# A nanobody against the sporulation protein YqfC

A tyrosine, offering both an aromatic face and a hydrogen-bonding hydroxyl, marked the binding site on YqfC, a putative sporulation protein from Eubacteriales. Around it lay strands and loops mixing hydrophobic and charged side chains.

Target sequence, possibly one domain of the protein: MKQEGKGAMKRLPSLYKEAMNHAPFLQFNSNKEVTLDGCRGILEYQKEIIRVNTGAMIIAFKGRGLNIKCLTTSSVVIGGYITAVEFLR

Starting nanobody: QVQLAETGGGLVQPGGARTLSCAASESISSFLAMGWYRQAPGKPRELVAEIFSNGDTNYGDSLKGRFTISRDNAANTVNLQMNNLAPEDTALYYCNAKGNRGDRLAQYWGQGTQVTVSS

Structure prediction before any mutation:
Amino acid sequence: MKQEGKGAMKRLPSLYKEAMNHAPFLQFNSNKEVTLDGCRGILEYQKEIIRVNTGAMIIAFKGRGLNIKCLTTSSVVIGGYITAVEFLR
Amino acid sequence: QVQLAETGGGLVQPGGARTLSCAASESISSFLAMGWYRQAPGKPRELVAEIFSNGDTNYGDSLKGRFTISRDNAANTVNLQMNNLAPEDTALYYCNAKGNRGDRLAQYWGQGTQVTVSS
Repeated sequence: MKQEGKGAMKRLPSLYKEAMNHAPFLQFNSNKEVTLDGCRGILEYQKEIIRVNTGAMIIAFKGRGLNIKCLTTSSVVIGGYITAVEFLR
Repeated sequence: QVQLAETGGGLVQPGGARTLSCAASESISSFLAMGWYRQAPGKPRELVAEIFSNGDTNYGDSLKGRFTISRDNAANTVNLQMNNLAPEDTALYYCNAKGNRGDRLAQYWGQGTQVTVSS
């Protein structure tokens, strides 16, 4: 959020926001849909696997019929049948 | 900026066939996937077909093997062959491309081409 702070207070919200921007955020609707926020790039896009770079880690979604339903510059919505999620350094 | 231009839409009789083509303003080899989505009135947009950079394909569940997506690198197009068309295939068909731009995700859409299957 906007923080125009006076000295130290201005830095605290900015540093917190930068730390949160490096932490990926996932929200699942069962095993049929996941929203991932904090994306920096798609490393692999196949119907059985979608691998995404988030900066801090690589997240691999495995399954069948995987499709990126929506995306922004930093988030992705993946649909299909998800069987596994792996968190890789 | 990346531009996608669809051609091949129009009116078709039931049981007929039609090929849609999507031309891109940059090399289609630069995308992770290109494909076709469709939207009929009052319905959500749905995947029809997509082709990945390695040549593998993914099809929407409702197509019953009637549609084939292919890539023509020489023409710089992605094509959708539609066979045995039925009234339920009536929709606005959109070309889509997905990839990366720097450290961000990127997606591009065409303006759409209408396919109408009249009974």

All structures were modeled, and every statement about binding was a prediction from those models, not a measurement. Residues were numbered sequentially along each chain, not by an antibody scheme. Each mutant was built from and compared with the template, the best design up to that point.

## CDR3 and the neighboring loops

E50→R + L105→Q sharply lowered predicted affinity. In the template, E50 of CDR2 hydrogen-bonded to target Y45 and N67. L105 of CDR3 lay against target C39, G41, I42, L71, T73 and S75, and its backbone paired with that of T73. The mutant had no reliable pose, so either the charge reversal or the polar amide in a largely nonpolar patch could have been responsible.

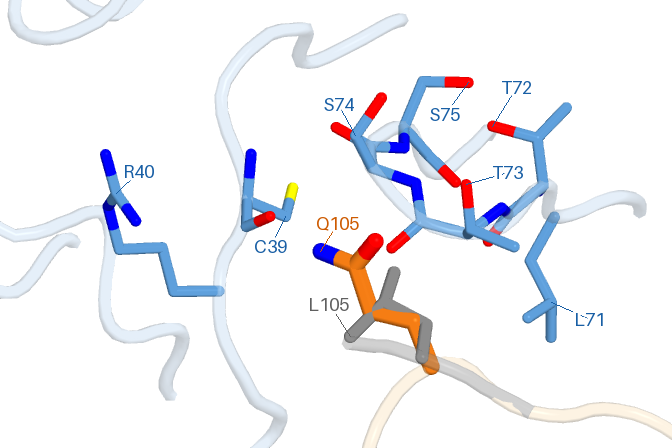
L105→Q laid onto the template's pose near target C39, L71 and T73, with the old side chain gray, the new one orange and target residues blue. Only one of the repeated predictions is pictured each time, with dashes for its possible hydrogen bonds; the text follows the consensus of the predictions, so the two can differ.

G99→Q + D103→N, both in CDR3, was strongly disfavored by the calculation. Position 99 made no lasting contact in either form. D103 had grazed target C39 and R40, whereas N103 formed a backbone hydrogen bond to target N53. Binder Y37 and E50 lost their bonds to target N67, and binder N54 its bond to target Q46. Replacing the flexible glycine may have reshaped the loop.

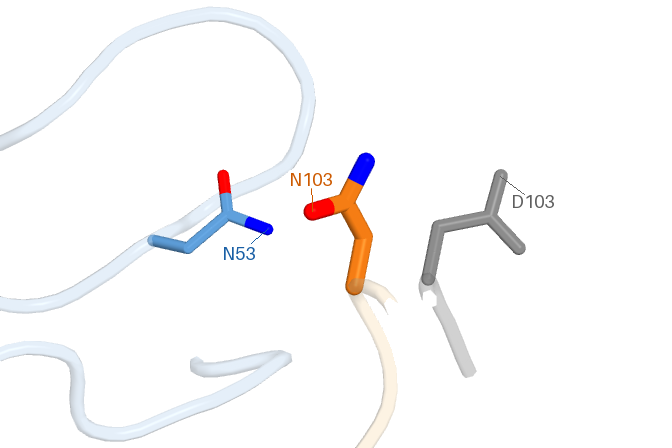
D103→N beside target N53, with the old binder laid onto the new pose.

E50→S + K98→I was expected to hurt greatly. The short serine kept none of the glutamate's hydrogen bonds. In CDR3, K98 had rested on target I68 and L71, while I98 met L71 and T72 in a different pose. A hydrophobic replacement thus did not preserve the arrangement, at least with E50 gone.

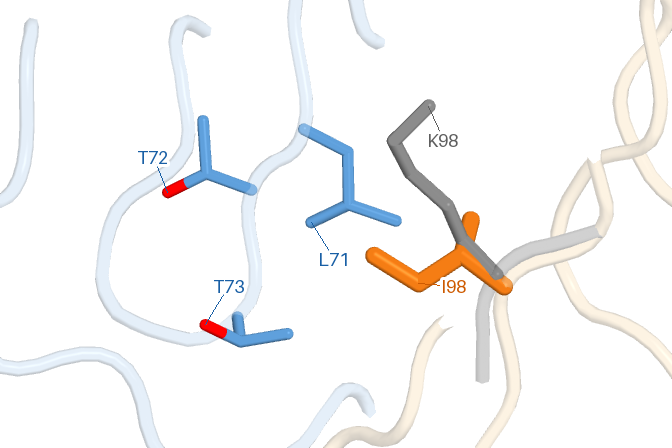
K98→I near target L71, T72 and T73, with the old binder laid onto the new pose.

With A33→I + L105→T, predicted affinity fell steeply. A33 of CDR1 had sat against target Y45, where isoleucine might have been too bulky, and threonine offered less nonpolar surface than L105. No dependable pose emerged to test either explanation.

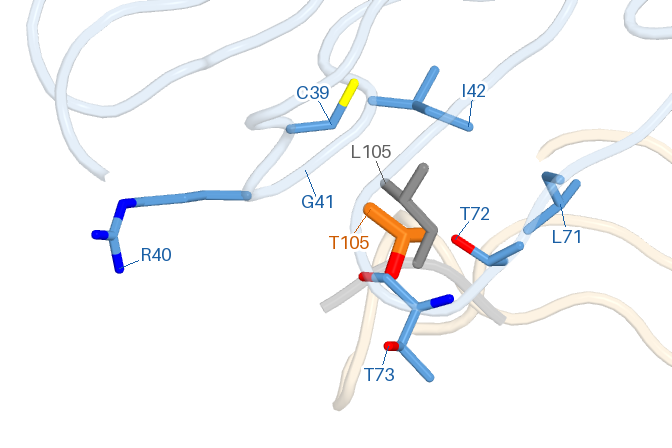
L105→T laid onto the template's pose near target C39, I42, L71 and T73.

L105→I + A106→R was less likely to bind, by the model. I105 kept target I42 and L71 but lost the leucine's other contacts, and its backbone paired with target R40 instead of T73. Position 106 only brushed target L71 before and after. Binder K98, N100 and R104 each lost packing, although binder L32 reached target Y45 and binder D56 gained a salt bridge to target K47, close to the like-charged E48. Isoleucine's branch near the backbone may have fitted less well than leucine's.

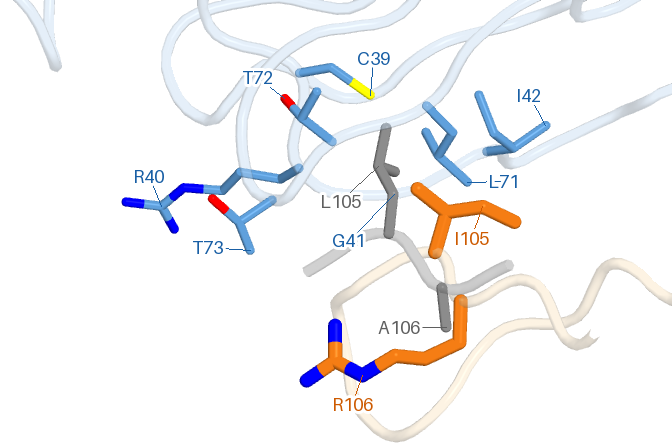
L105→I + A106→R near target R40, I42, L71 and T73.

## CDR2 and the surface from Y45 to K47

F52→M + N54→S, both in CDR2, raised predicted affinity. Methionine covered target Y45, Q46 and K47 as phenylalanine had, while serine gave up the hydrogen bond to Q46 and only skimmed that residue and Y45. Binder D56 now lay against target K47 and bonded to its backbone, despite approaching the acidic E48. Binder Y37, L47 and E50 all let go of target N67. The flexible methionine and smaller serine may have let the loop settle differently. This mutant became the template.

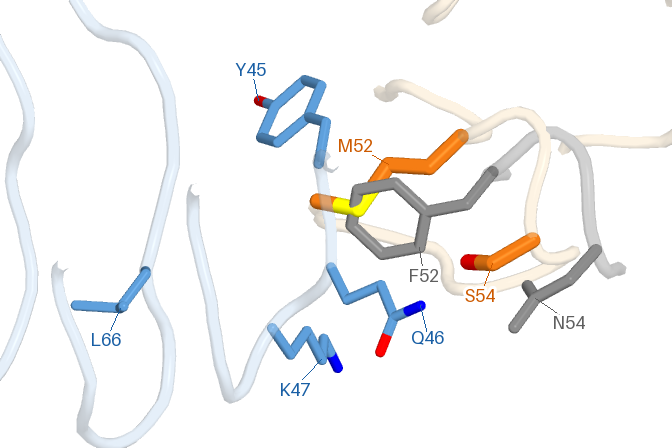
F52→M + N54→S beside target Y45, Q46 and K47.

Predicted affinity was far lower for M52→D + L105→T. Both positions had provided hydrophobic packing, M52 on target Y45 to K47 and L105 around target I42 and L71. Shorter, more polar side chains probably covered these surfaces poorly, but the model found no convincing pose.

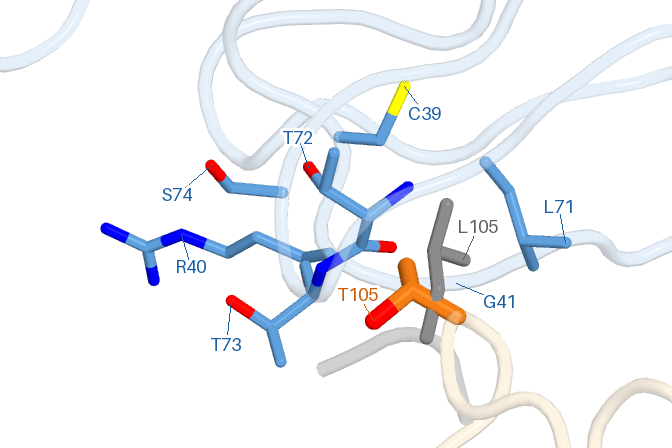
L105→T laid onto the template's pose near target C39, L71 and T73.

A33→F + D103→T was heavily disfavored by the calculation. F33 kept target Y45 and added I68, and T103 packed against target R40, which aspartate had only grazed. However, binder M52 lost target Q46, binder D56 lost its bond to target K47, and binder K98 lost target I68. The large ring may have crowded its neighbors, so that local gains cost contacts elsewhere.

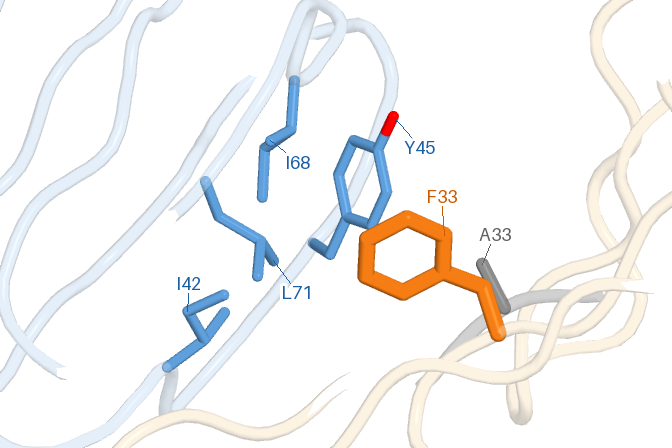
A33→F among target I42, Y45, I68 and L71.

## The R40 to I42 strand and the CDR2 flank

N100→Y + D103→F, both in CDR3, made binding much less likely in the model. Y100 retained the asparagine's hydrogen bond to the backbone of target I42 but not its packing on G41, and F103 made no lasting contact. The pose shifted, parting binder D56 from target K47 and binder K98 from target L71. The aromatic rings may have been too large for this stretch of the loop.

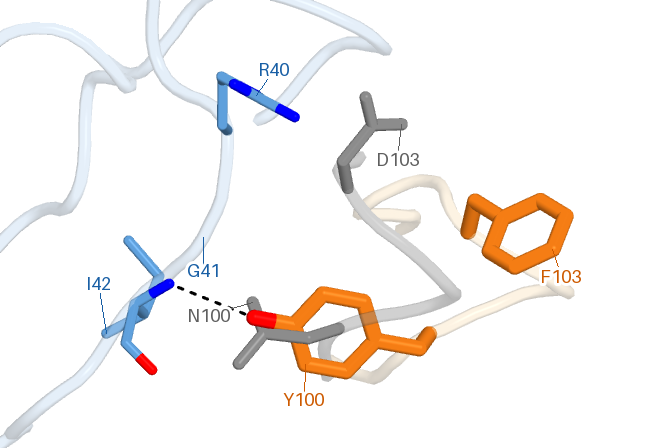
N100→Y + D103→F near target R40, G41 and I42.

E50→V + S54→R brought a large fall in predicted affinity. Valine lost both the hydrogen bond and the packing that E50 had made with target Y45. In a different pose, R54 lay along target Y45 and Q46 and bonded to the backbone of L66. As with serine at position 50, losing the glutamate coincided with a changed pose, suggesting that it helped orient the binder.

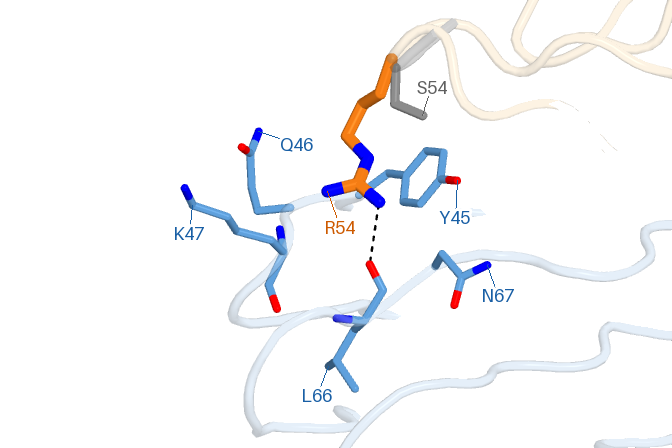
S54→R near target Y45, Q46 and L66, with the old binder laid onto the new pose.

T57→E + R104→D was expected to hurt badly. In CDR2, E57 preserved the backbone hydrogen bond to target K47. In CDR3, R104 had paired its backbone with target R40 and packed on T73, whereas D104 hardly reached R40. Placing an acid near a target arginine did not ensure a salt bridge, and the lost contacts probably mattered more.

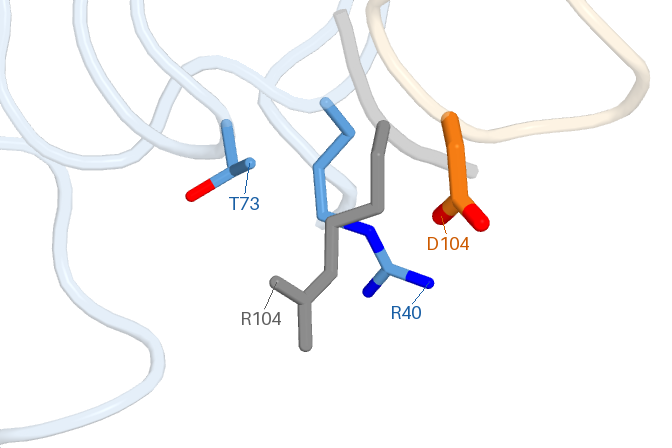
R104→D beside target R40 and T73.

## The hydrophobic surface around I42, I68 and L71

For N58→S + L105→D, predicted affinity dropped sharply. N58 of CDR2 had only brushed target N67 in this template, while L105 was extensively packed. The cost of burying a carboxylate was therefore the likelier cause, although no trustworthy pose was obtained.

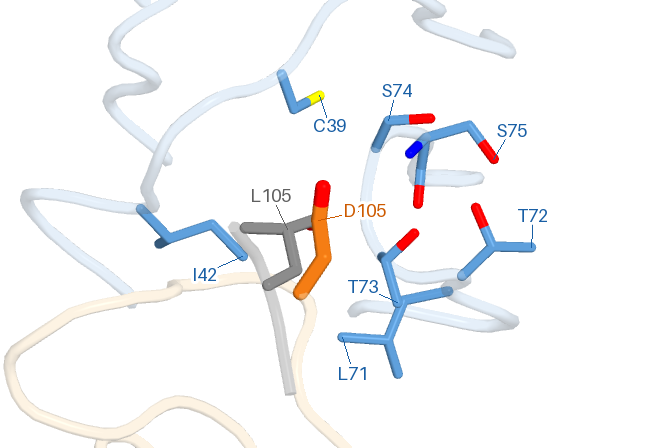
L105→D laid onto the template's pose near target C39, I42, L71 and T73.

L105→F + Q107→E, both in CDR3, gave a much lower predicted affinity. F105 touched target I42, I68 and L71 but lost C39, G41 and T73, including the backbone pairing. E107 stayed on target L71, as glutamine had. Binder Y37 and E50 regained their bonds to target N67, and binder N58 its bond to target L66, but binder M52, D56 and K98 each lost a contact. Hydrophobicity alone seemed insufficient at position 105.

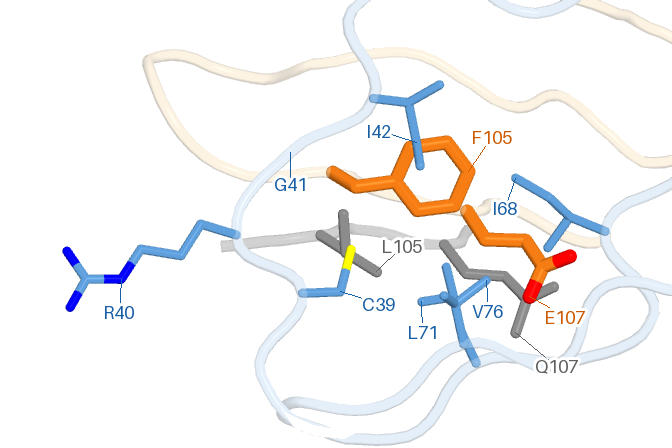
L105→F + Q107→E near target I42, I68 and L71.

L32→F + S54→M was expected to help. In CDR1, L32 had touched only target I42, whereas F32 spanned I42, Y45 and I68. M54 packed against target Q46, which serine had merely skimmed, although binder L105 lost target I42. Both larger side chains plausibly buried more surface, and neither could be credited alone. The pair was carried forward in the new template.

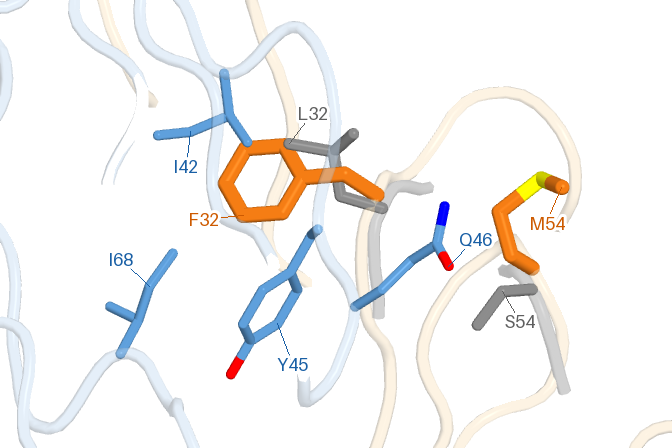
L32→F + S54→M beside target I42, Y45, Q46 and I68.

M54→T + L105→I lowered predicted affinity. T54 still packed on target Q46. I105 kept target C39, L71 and the backbone pairing with T73, and gained I42, but lost packing on G41 and T73. The changes were modest and did not clearly explain the result, though isoleucine had again accompanied a decline.

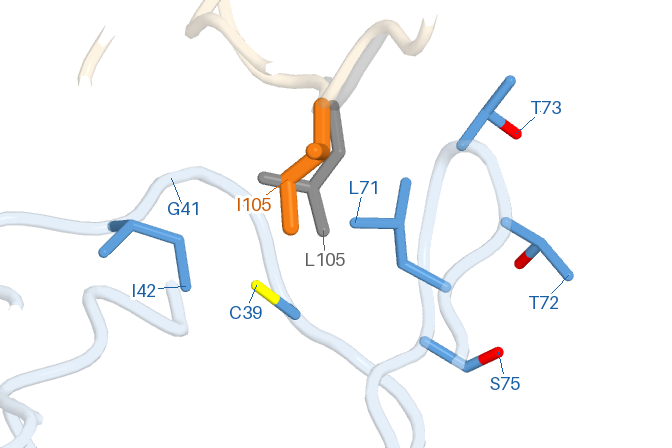
L105→I among target C39, I42, L71 and T73.

F32→L + G102→D was strongly disfavored by the calculation. Restoring leucine gave up target Y45 and I68, leaving only I42. In CDR3, G102 had grazed target R40, but D102 made no stable contact. Binder L105 picked up target R40, while binder D103 lost it and binder N100 lost target G41 and I42. Because earlier templates had tolerated L32, distortion of CDR3 probably contributed.

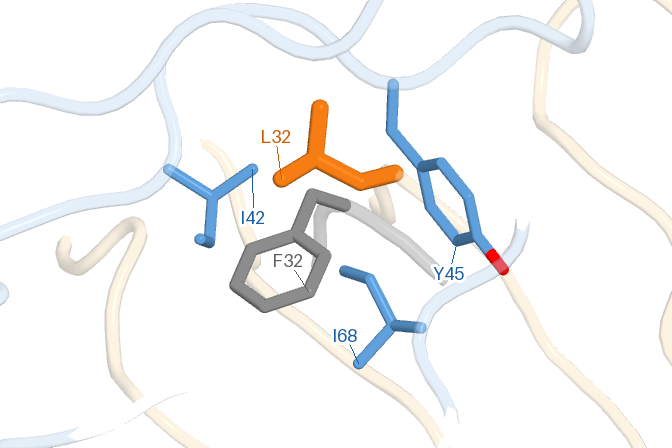
F32→L beside target I42, Y45 and I68.

## What the target wanted

The best design differed from the start by L32→F + F52→M + N54→M. Its predicted affinity was far higher, and its interface was modeled with confidence.

Final nanobody: QVQLAETGGGLVQPGGARTLSCAASESISSFFAMGWYRQAPGKPRELVAEIMSMGDTNYGDSLKGRFTISRDNAANTVNLQMNNLAPEDTALYYCNAKGNRGDRLAQYWGQGTQVTVSS

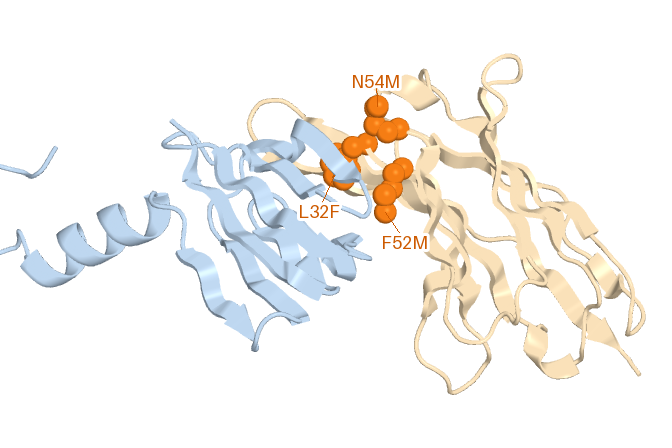
The final complex, with the target pale blue, the binder pale orange and side chains that differ from the start as orange spheres.

Because mutations came in pairs, preferences at single positions remained inferences. The predictions favored leucine at binder position 105, fitted against target C39, G41, L71 and T73 with its backbone paired to T73. Every mutant replacing it fared worse, and those with polar or charged replacements lacked a reliable pose.

Around target Y45, the predictions favored an aromatic F32 that also reached I42 and I68, a small A33, and a hydrogen-bonding E50. Flexible methionines at binder positions 52 and 54 suited target Y45 and Q46, while binder D56 and T57 held target K47. In CDR3, binder N100 and R104 secured the target strand from R40 to I42, and binder K98 and Q107 rested on target L71.

The calculation disfavored mutants that removed E50, enlarged A33, replaced the CDR3 glycines at 99 or 102, or put aromatic rings at 100 and 103 or an acid at 104. Hydrogen bonds to target N67 appeared dispensable. The favored designs added close packing around target Y45 and Q46 while leaving CDR3 unmutated.